The target was a DUF6129 domain-containing protein from Gammaproteobacteria.

Target sequence: MAENAAHHDLLEIETIGRRLDKETSIDDNTLVRLKKDFSHLRFTLCSEDDTAEREPFEQYEKFDLHLLGAGSGCLGLTMDTSNYCGVVVALREEG

Starting minibinder sequence: PRPPFAEVQRGDLRVKAFDSDDPGEALVFFYRGGRVEAAFMARLRAERLEEVADEADEILARIQ

This is the structural model for those sequences.
């Protein structure tokens, strides 16, 4: 019960991740569609290399998913499901 | 992959800026030693990134 907000936010994050995981390709149009349903969040695309040694919140086949913290912390990439303002989608390069 | 719209190097500090889905905002990463040391959202145009890089030590000290 004490983790109700965190449990709710985790479901939101999992929903976003699974929708992205089902996309044939992830691009700006994908994020526009997500934004329509999650207008309270900010979405950013980058490459897997741009998040440079930071452990992702979740790993998927085609991308890593990171959370942007809403607070004033030193690091904006967070694992805190109760205090995030956005999602960074770090695309995996296929070699 | 999505490249940053601006990038600046100051010694061992690297700064990258990425477009956000919010107009007028950017995601800014500070790197040192190949690691992200800070990430934040800022209202930022590409020509202002050099000023952000010049202020980076002050920003990092305040965030720490």
């Amino acid at each position: 019960m004490a983790e109700n907000a965190a449990h709710h936010d985790l479901l939101e994050i999992e929903t976003i991740g699974r929708r992205l995981d089902k996309e044939t390709s992830i691009d700006d149009n994908t994020l526009v569609r997500l934004k329509k349903d999650f207008s309270h969040l900010r979405f950013t695309l980058c490459s897997e290399d741009d998040t440079a040694e930071r452990e992702p919140f979740e790993q998927y086949e085609k991308f890593d998913l990171h959370l942007l913290g809403a607070g004033s912390g030193c690091l904006g990439l967070t694992m805190d499901t109760s205090n995030y303002c956005g999602v960074v989608v770090a695309l995996r390069e296929e070699g | 992959p999505r490249p940053p719209f601006a990038e600046v190097q100051r010694g061992d500090l690297r700064v990258k800026a990425f477009d956000s889905d919010d107009p007028g905002e950017a995601l800014v990463f500070f790197y040192r030693g190949g690691r992200v040391e800070a990430a934040f959202m800022a209202r930022l145009r590409a020509e202002r990134l050099e000023e952000v890089a010049d202020e980076a030590d002050e920003i990092l000290a305040r965030i720490q």

All structures and effects described here were predicted by computation, and none was measured experimentally.

The first mutant combined three swaps in the binder, K16R, R35H and V36K, and its predicted affinity was much lower than that of the starting design. Originally, K16 in strand 2 formed a salt bridge with target D50, while in strand 4 R35 lay against target E53 and V36 against target T51 and R54. The mutant could not be placed reliably on the target. A lysine near target R54 may have been repelled, but no single swap could be blamed. The starting design remained the template, meaning the best design so far, from which the next mutant was made.

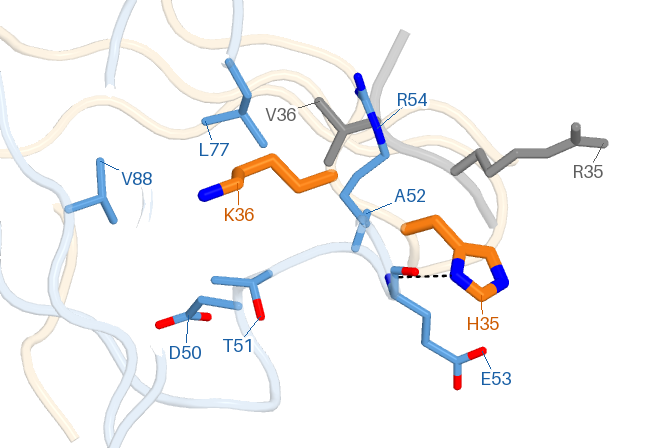
The V36K and R35H swaps near target T51, E53 and R54, with old side chains in gray, new ones in orange and target residues in blue. In every panel, a dashed line is a polar contact in that particular model; the text goes by what most predictions agree on, which may be fewer bonds.

P1K, at the binder's N-terminus, left predicted affinity about the same. The proline had only grazed target S47 and E93, whereas the lysine formed a salt bridge with target D49, and binder R2 gained contact with target C46. An ion pair on a loose terminus may barely repay the cost of displacing water. The swap was not kept.

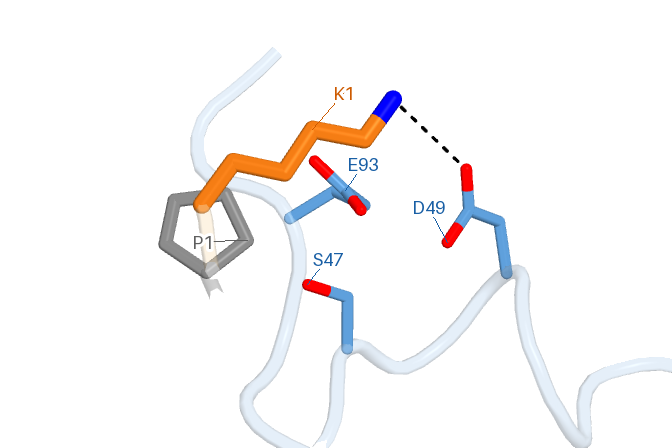
The P1K swap beside target S47, D49 and E93.

At the opposite end of the binder, Q64I made no appreciable difference to predicted affinity. Neither glutamine nor isoleucine held a lasting contact with the target, and the template was retained.

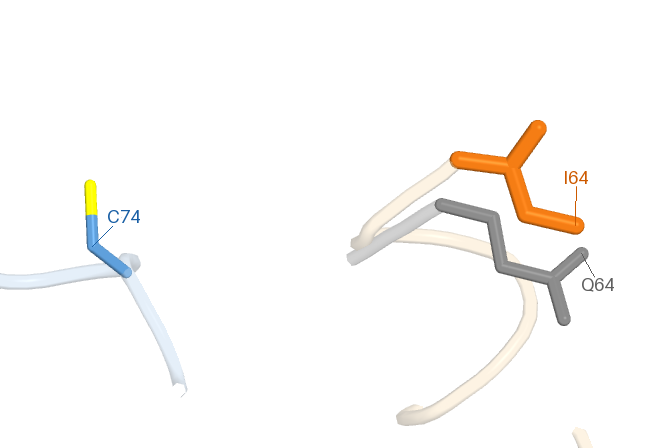
The Q64I swap, shown with target C74.

Predicted affinity was also essentially unchanged by E50D in the binder's helix. This swap shortened an acidic side chain that engaged the target in neither form, and it was set aside.

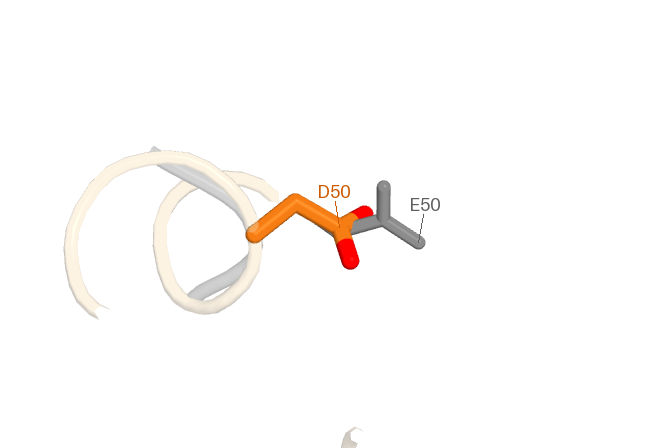
The binder's E50D swap, with no target residue near enough to be drawn.

The P1R mutant roughly matched the template in predicted affinity. Arginine replaced the proline's glancing contacts with a salt bridge to target E93, while binder Y31 lost its contact with target A52. As with lysine, a new charge pair at this position brought no net benefit, and the proline stayed.

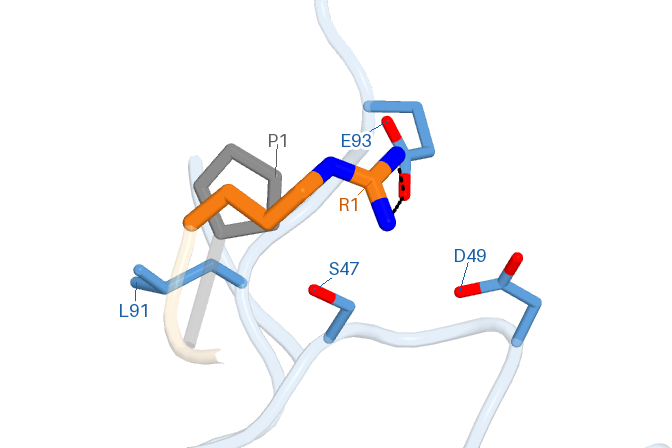
The P1R swap among target S47, D49, L91 and E93.

Q64A gave a predicted affinity similar to the template's and was not adopted. Alanine, like glutamine, had no persistent partner on the target. Binder E25 gained packing against target R42, without evident benefit.

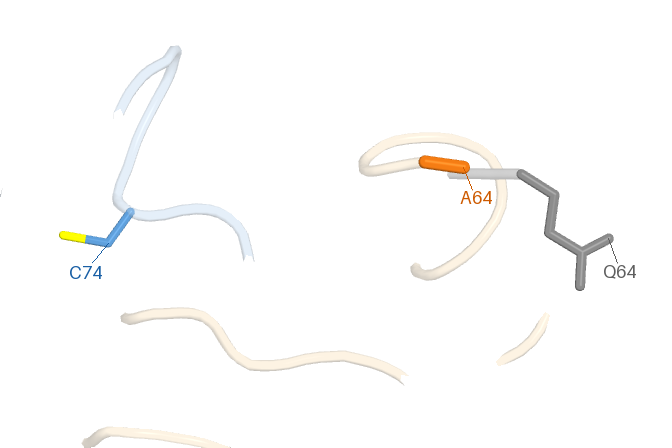
The Q64A swap, shown with target C74.

With F18Y, in strand 2, predicted affinity was lower. The phenylalanine ring had rested on target C46 and D50, but the mutant yielded no dependable bound structure for comparison. Since tyrosine differs only by a hydroxyl, the site may have lacked room or a hydrogen-bond partner for that group. F18 was retained.

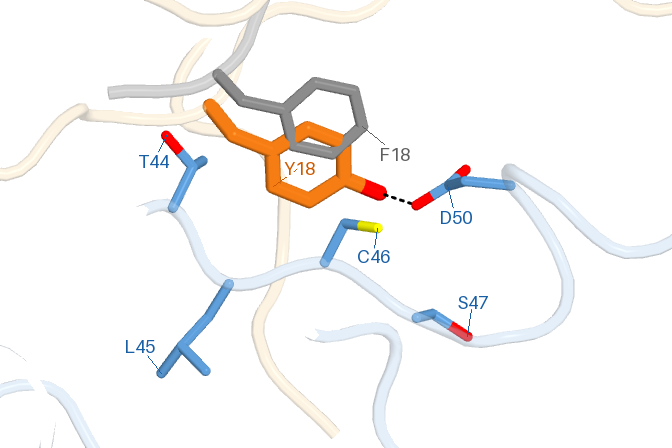
The F18Y swap near target T44, C46 and D50.

A39I, in strand 4, lowered predicted affinity and was rejected. Both residues made a backbone-to-backbone hydrogen bond with target G76, but alanine also nestled against that glycine, whereas isoleucine leaned on target L77 instead. Where two backbones approach so closely, a small side chain probably fits more easily than a branched one.

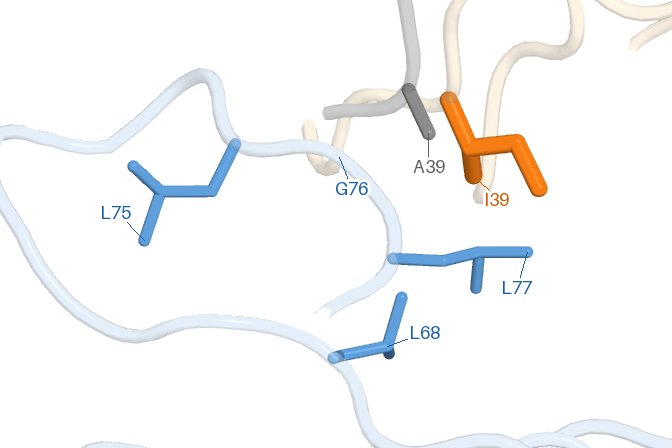
The A39I swap beside target L75, G76 and L77.

R2F, in the N-terminal loop, had little effect on predicted affinity. Arginine had formed a salt bridge with target D28 and touched target L45; phenylalanine gave up the bridge and lay against target D27, L45 and L91. The added nonpolar contact may have just offset the lost charge pair, and the template did not change.

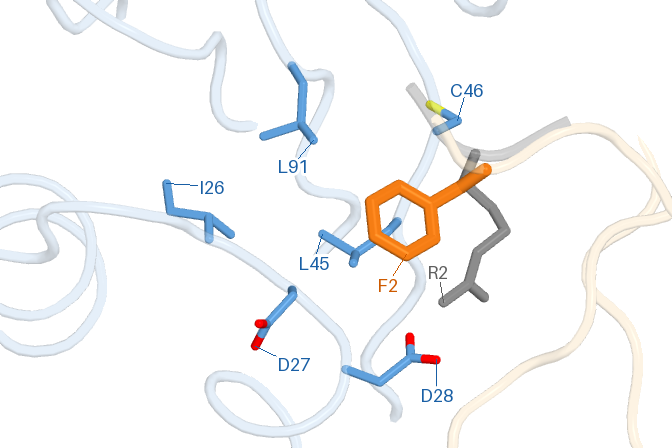
The R2F swap among target D27, D28, L45 and L91.

R2V, at the same position, gave higher predicted affinity. Valine also gave up the bridge to target D28, but it fitted against target L45, C46 and L91 and made a backbone hydrogen bond to target S47. Elsewhere, binder V36 gained a backbone hydrogen bond to target E53, binder E25 gained packing against target R42, and binder F29 lost contact with target D50. Since phenylalanine had not helped, compactness probably mattered alongside hydrophobicity, perhaps by letting the backbone draw closer. This mutant became the template.

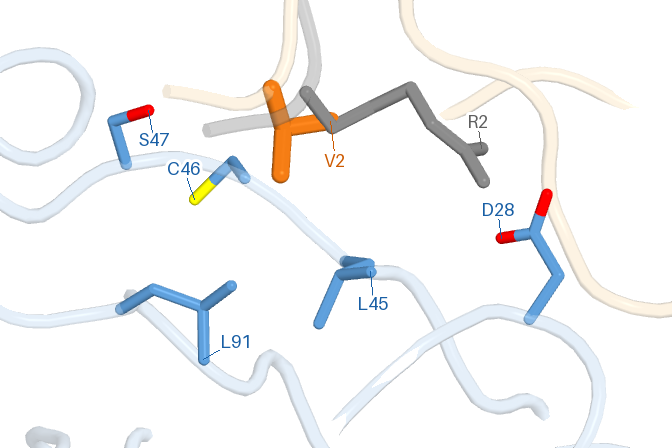
The R2V swap among target L45, C46, S47 and L91.

Predicted affinity was far lower when F18N, Y31R and R35K were introduced together. In the template, F18 covered target C46 and D50, Y31 in strand 3 lay on that same D50 and hydrogen-bonded to its backbone, and R35 touched target E53. No trustworthy complex emerged for the mutant. Removing two aromatic rings around target D50 was a plausible cause, although the swaps were not tested separately. None was kept.

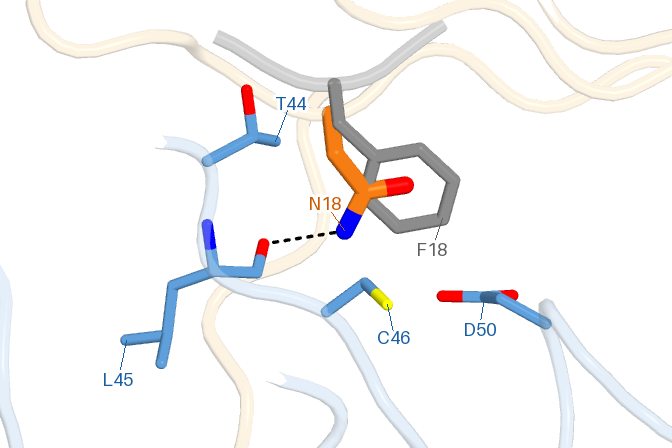
The F18N swap near target T44, L45, C46 and D50.

P1R, now on the template carrying V2, again left predicted affinity about level. Unlike the loosely touching proline, arginine lay against target E93 and formed a salt bridge with it, but the backbone hydrogen bond from binder V36 to target E53 disappeared. The mutant was not taken forward.

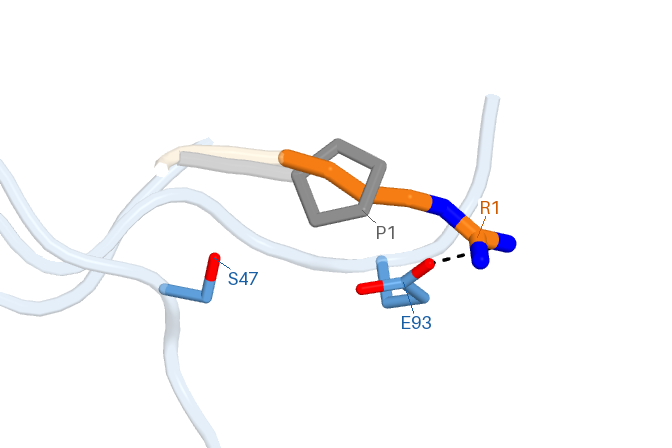
The P1R swap beside target S47 and E93.

The combination of P1R, D21S and R48Q raised predicted affinity. R1 once more paired with target E93, and position 48 in the helix had no stable target contact before or after. At loop position 21, serine preserved the aspartate's packing against target K35 and F43 and its hydrogen bonds to the F43 backbone. It lost the salt bridge to target K35, and neither it nor binder E25 now packed against target R42. A small neutral residue may have been cheaper to bury beside the target's backbone. However, only P1R had been tried alone, with no gain, so the improvement could not be assigned to one swap. All three entered the template.

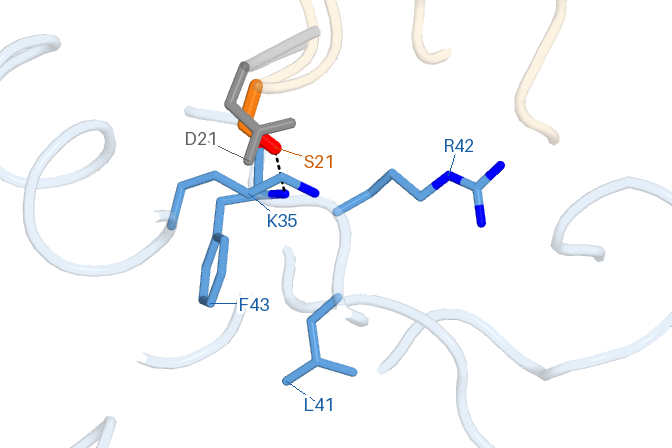
The D21S swap beside target K35, R42 and F43.

F29N, in strand 3, sharply lowered predicted affinity and was discarded. In this template the phenylalanine lay against target L77, whereas asparagine hydrogen-bonded to the backbone of target D50. Binder Y31 also gained a hydrogen bond to that aspartate, while binder A39 lost its packing against target G76. The new polar contacts apparently could not replace a large hydrophobic surface.

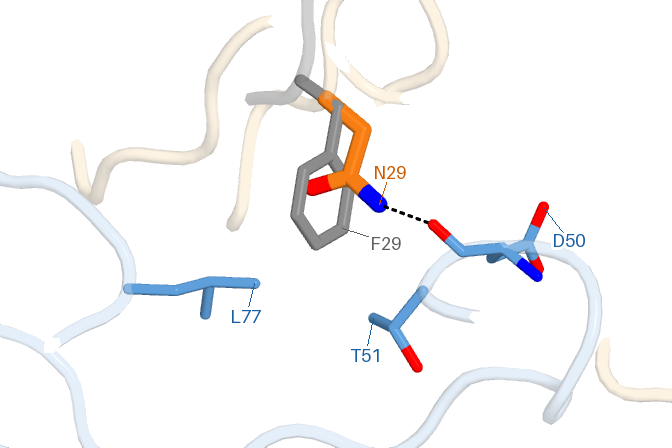
The F29N swap near target D50, T51 and L77.

Predicted affinity was higher with L49I, in the binder's helix. Neither leucine nor isoleucine made sustained contact with the target, so the contacts did not explain the result. The swap was carried into the template.

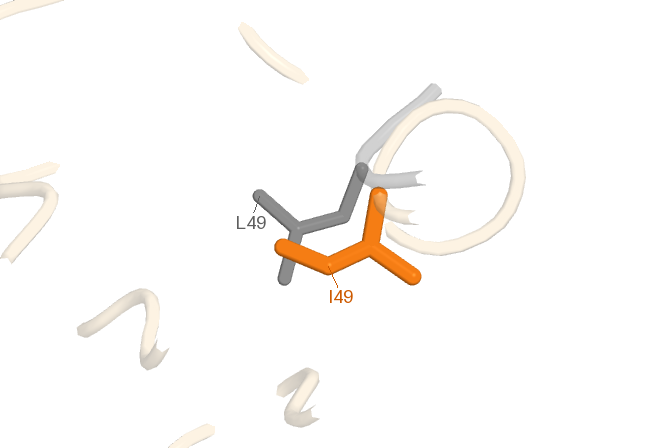
The L49I swap, with no target residue near enough to be drawn.

I63D, at the end of the helix, produced a much lower predicted affinity. Isoleucine had rested against target L75, whereas aspartate touched target C74 instead. Binder R35 and V36 lost their respective packing and hydrogen bond with target E53, although binder F29 gained contact with target L77. Replacing a nonpolar partner of leucine with a charge was probably costly, and I63 stayed.

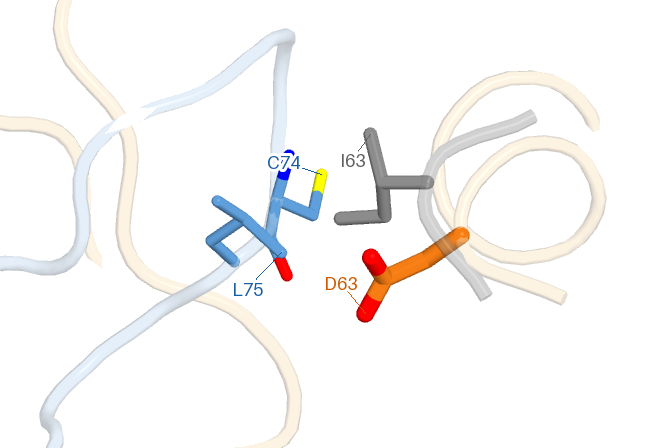
The I63D swap beside target C74 and L75.

The F18L mutant fell far below the template in predicted affinity and was dropped. Leucine touched target T44 in place of C46 and D50, and the backbone hydrogen bonds from binder V2 to target S47 and binder V36 to target E53 were lost. Together with F18Y, this suggested that the site favored the shape of an unsubstituted ring and that hydrophobicity alone was insufficient.

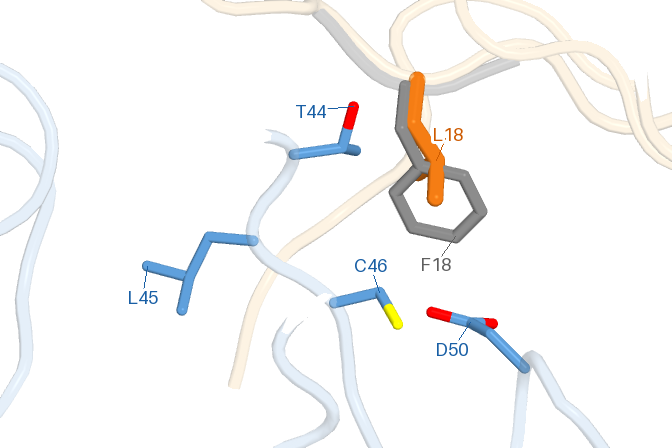
The F18L swap near target T44, C46 and D50.

With V36D, in strand 4, predicted affinity was much lower, and the valine was retained. Aspartate kept the backbone hydrogen bond to target E53 and the contact with target R54, even adding a salt bridge to the latter. However, it lost the valine's packing against target T51 and placed a negative charge close to target E53, while binder A39 lost contact with target L77. Repulsion and lost packing seemingly outweighed the new bridge.

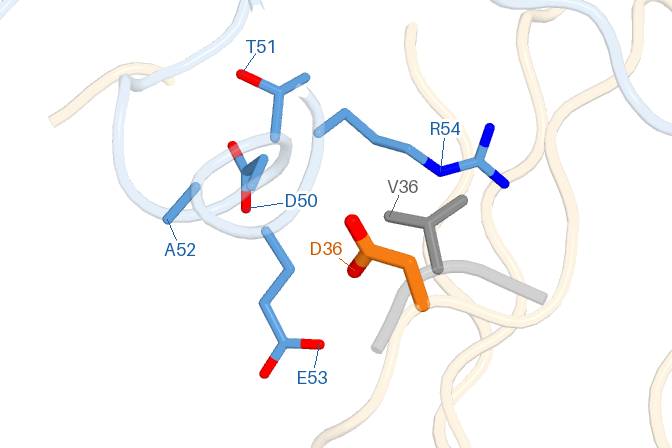
The V36D swap among target T51, E53 and R54.

The best design overall carried P1R, R2V, D21S, R48Q and L49I, and its predicted affinity was much higher than that of the starting design, with a confidently modelled interface.

Its sequence was: RVPPFAEVQRGDLRVKAFDSSDPGEALVFFYRGGRVEAAFMARLRAEQIEEVADEADEILARIQ

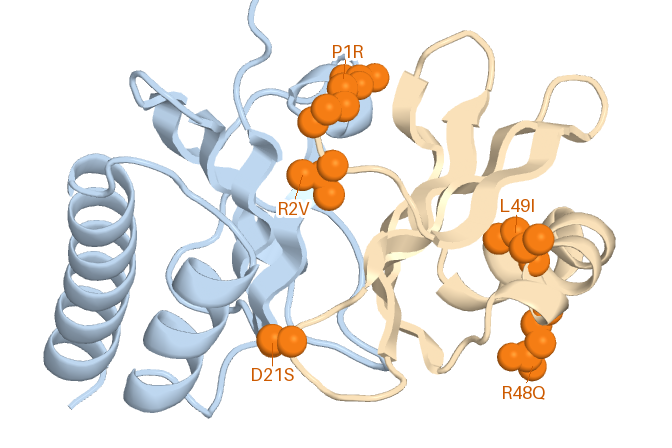
The whole final complex, with the target in pale blue, the binder in pale orange and side chains that differ from the start as orange spheres.

Taken together, the predictions favored a binder that combined close nonpolar packing with backbone hydrogen bonds. The preferred side chains were a compact valine at position 2 against target L45, C46 and L91, phenylalanine at 18 over target C46 and D50, and phenylalanine at 29 near target T51 and L77. Valine suited position 36 against target T51 and R54, a small alanine suited 39 beside target G76, and a hydrophobic isoleucine suited 63 against target L75. Serine at 21, bonded to the backbone of target F43, was favored as part of a combination.

The modelled interface also rested on residues never varied alone. Binder L27 met target T44, L68 and V88, binder Y31 covered target D50 and A52, binder R35 touched target E53, and binder M41 lay against target R42, L68 and C74. Salt bridges joined binder K16 to target D50, binder D22 to target K35 and R42, and binder E25 to target R42.

The predictions argued against tyrosine or leucine at binder position 18, added bulk at 39, and polar or acidic replacements at 29, 36 and 63, even where these created a hydrogen bond or salt bridge. On their own, an extra charge pair at position 1 and swaps at 50 or 64 offered no predicted gain.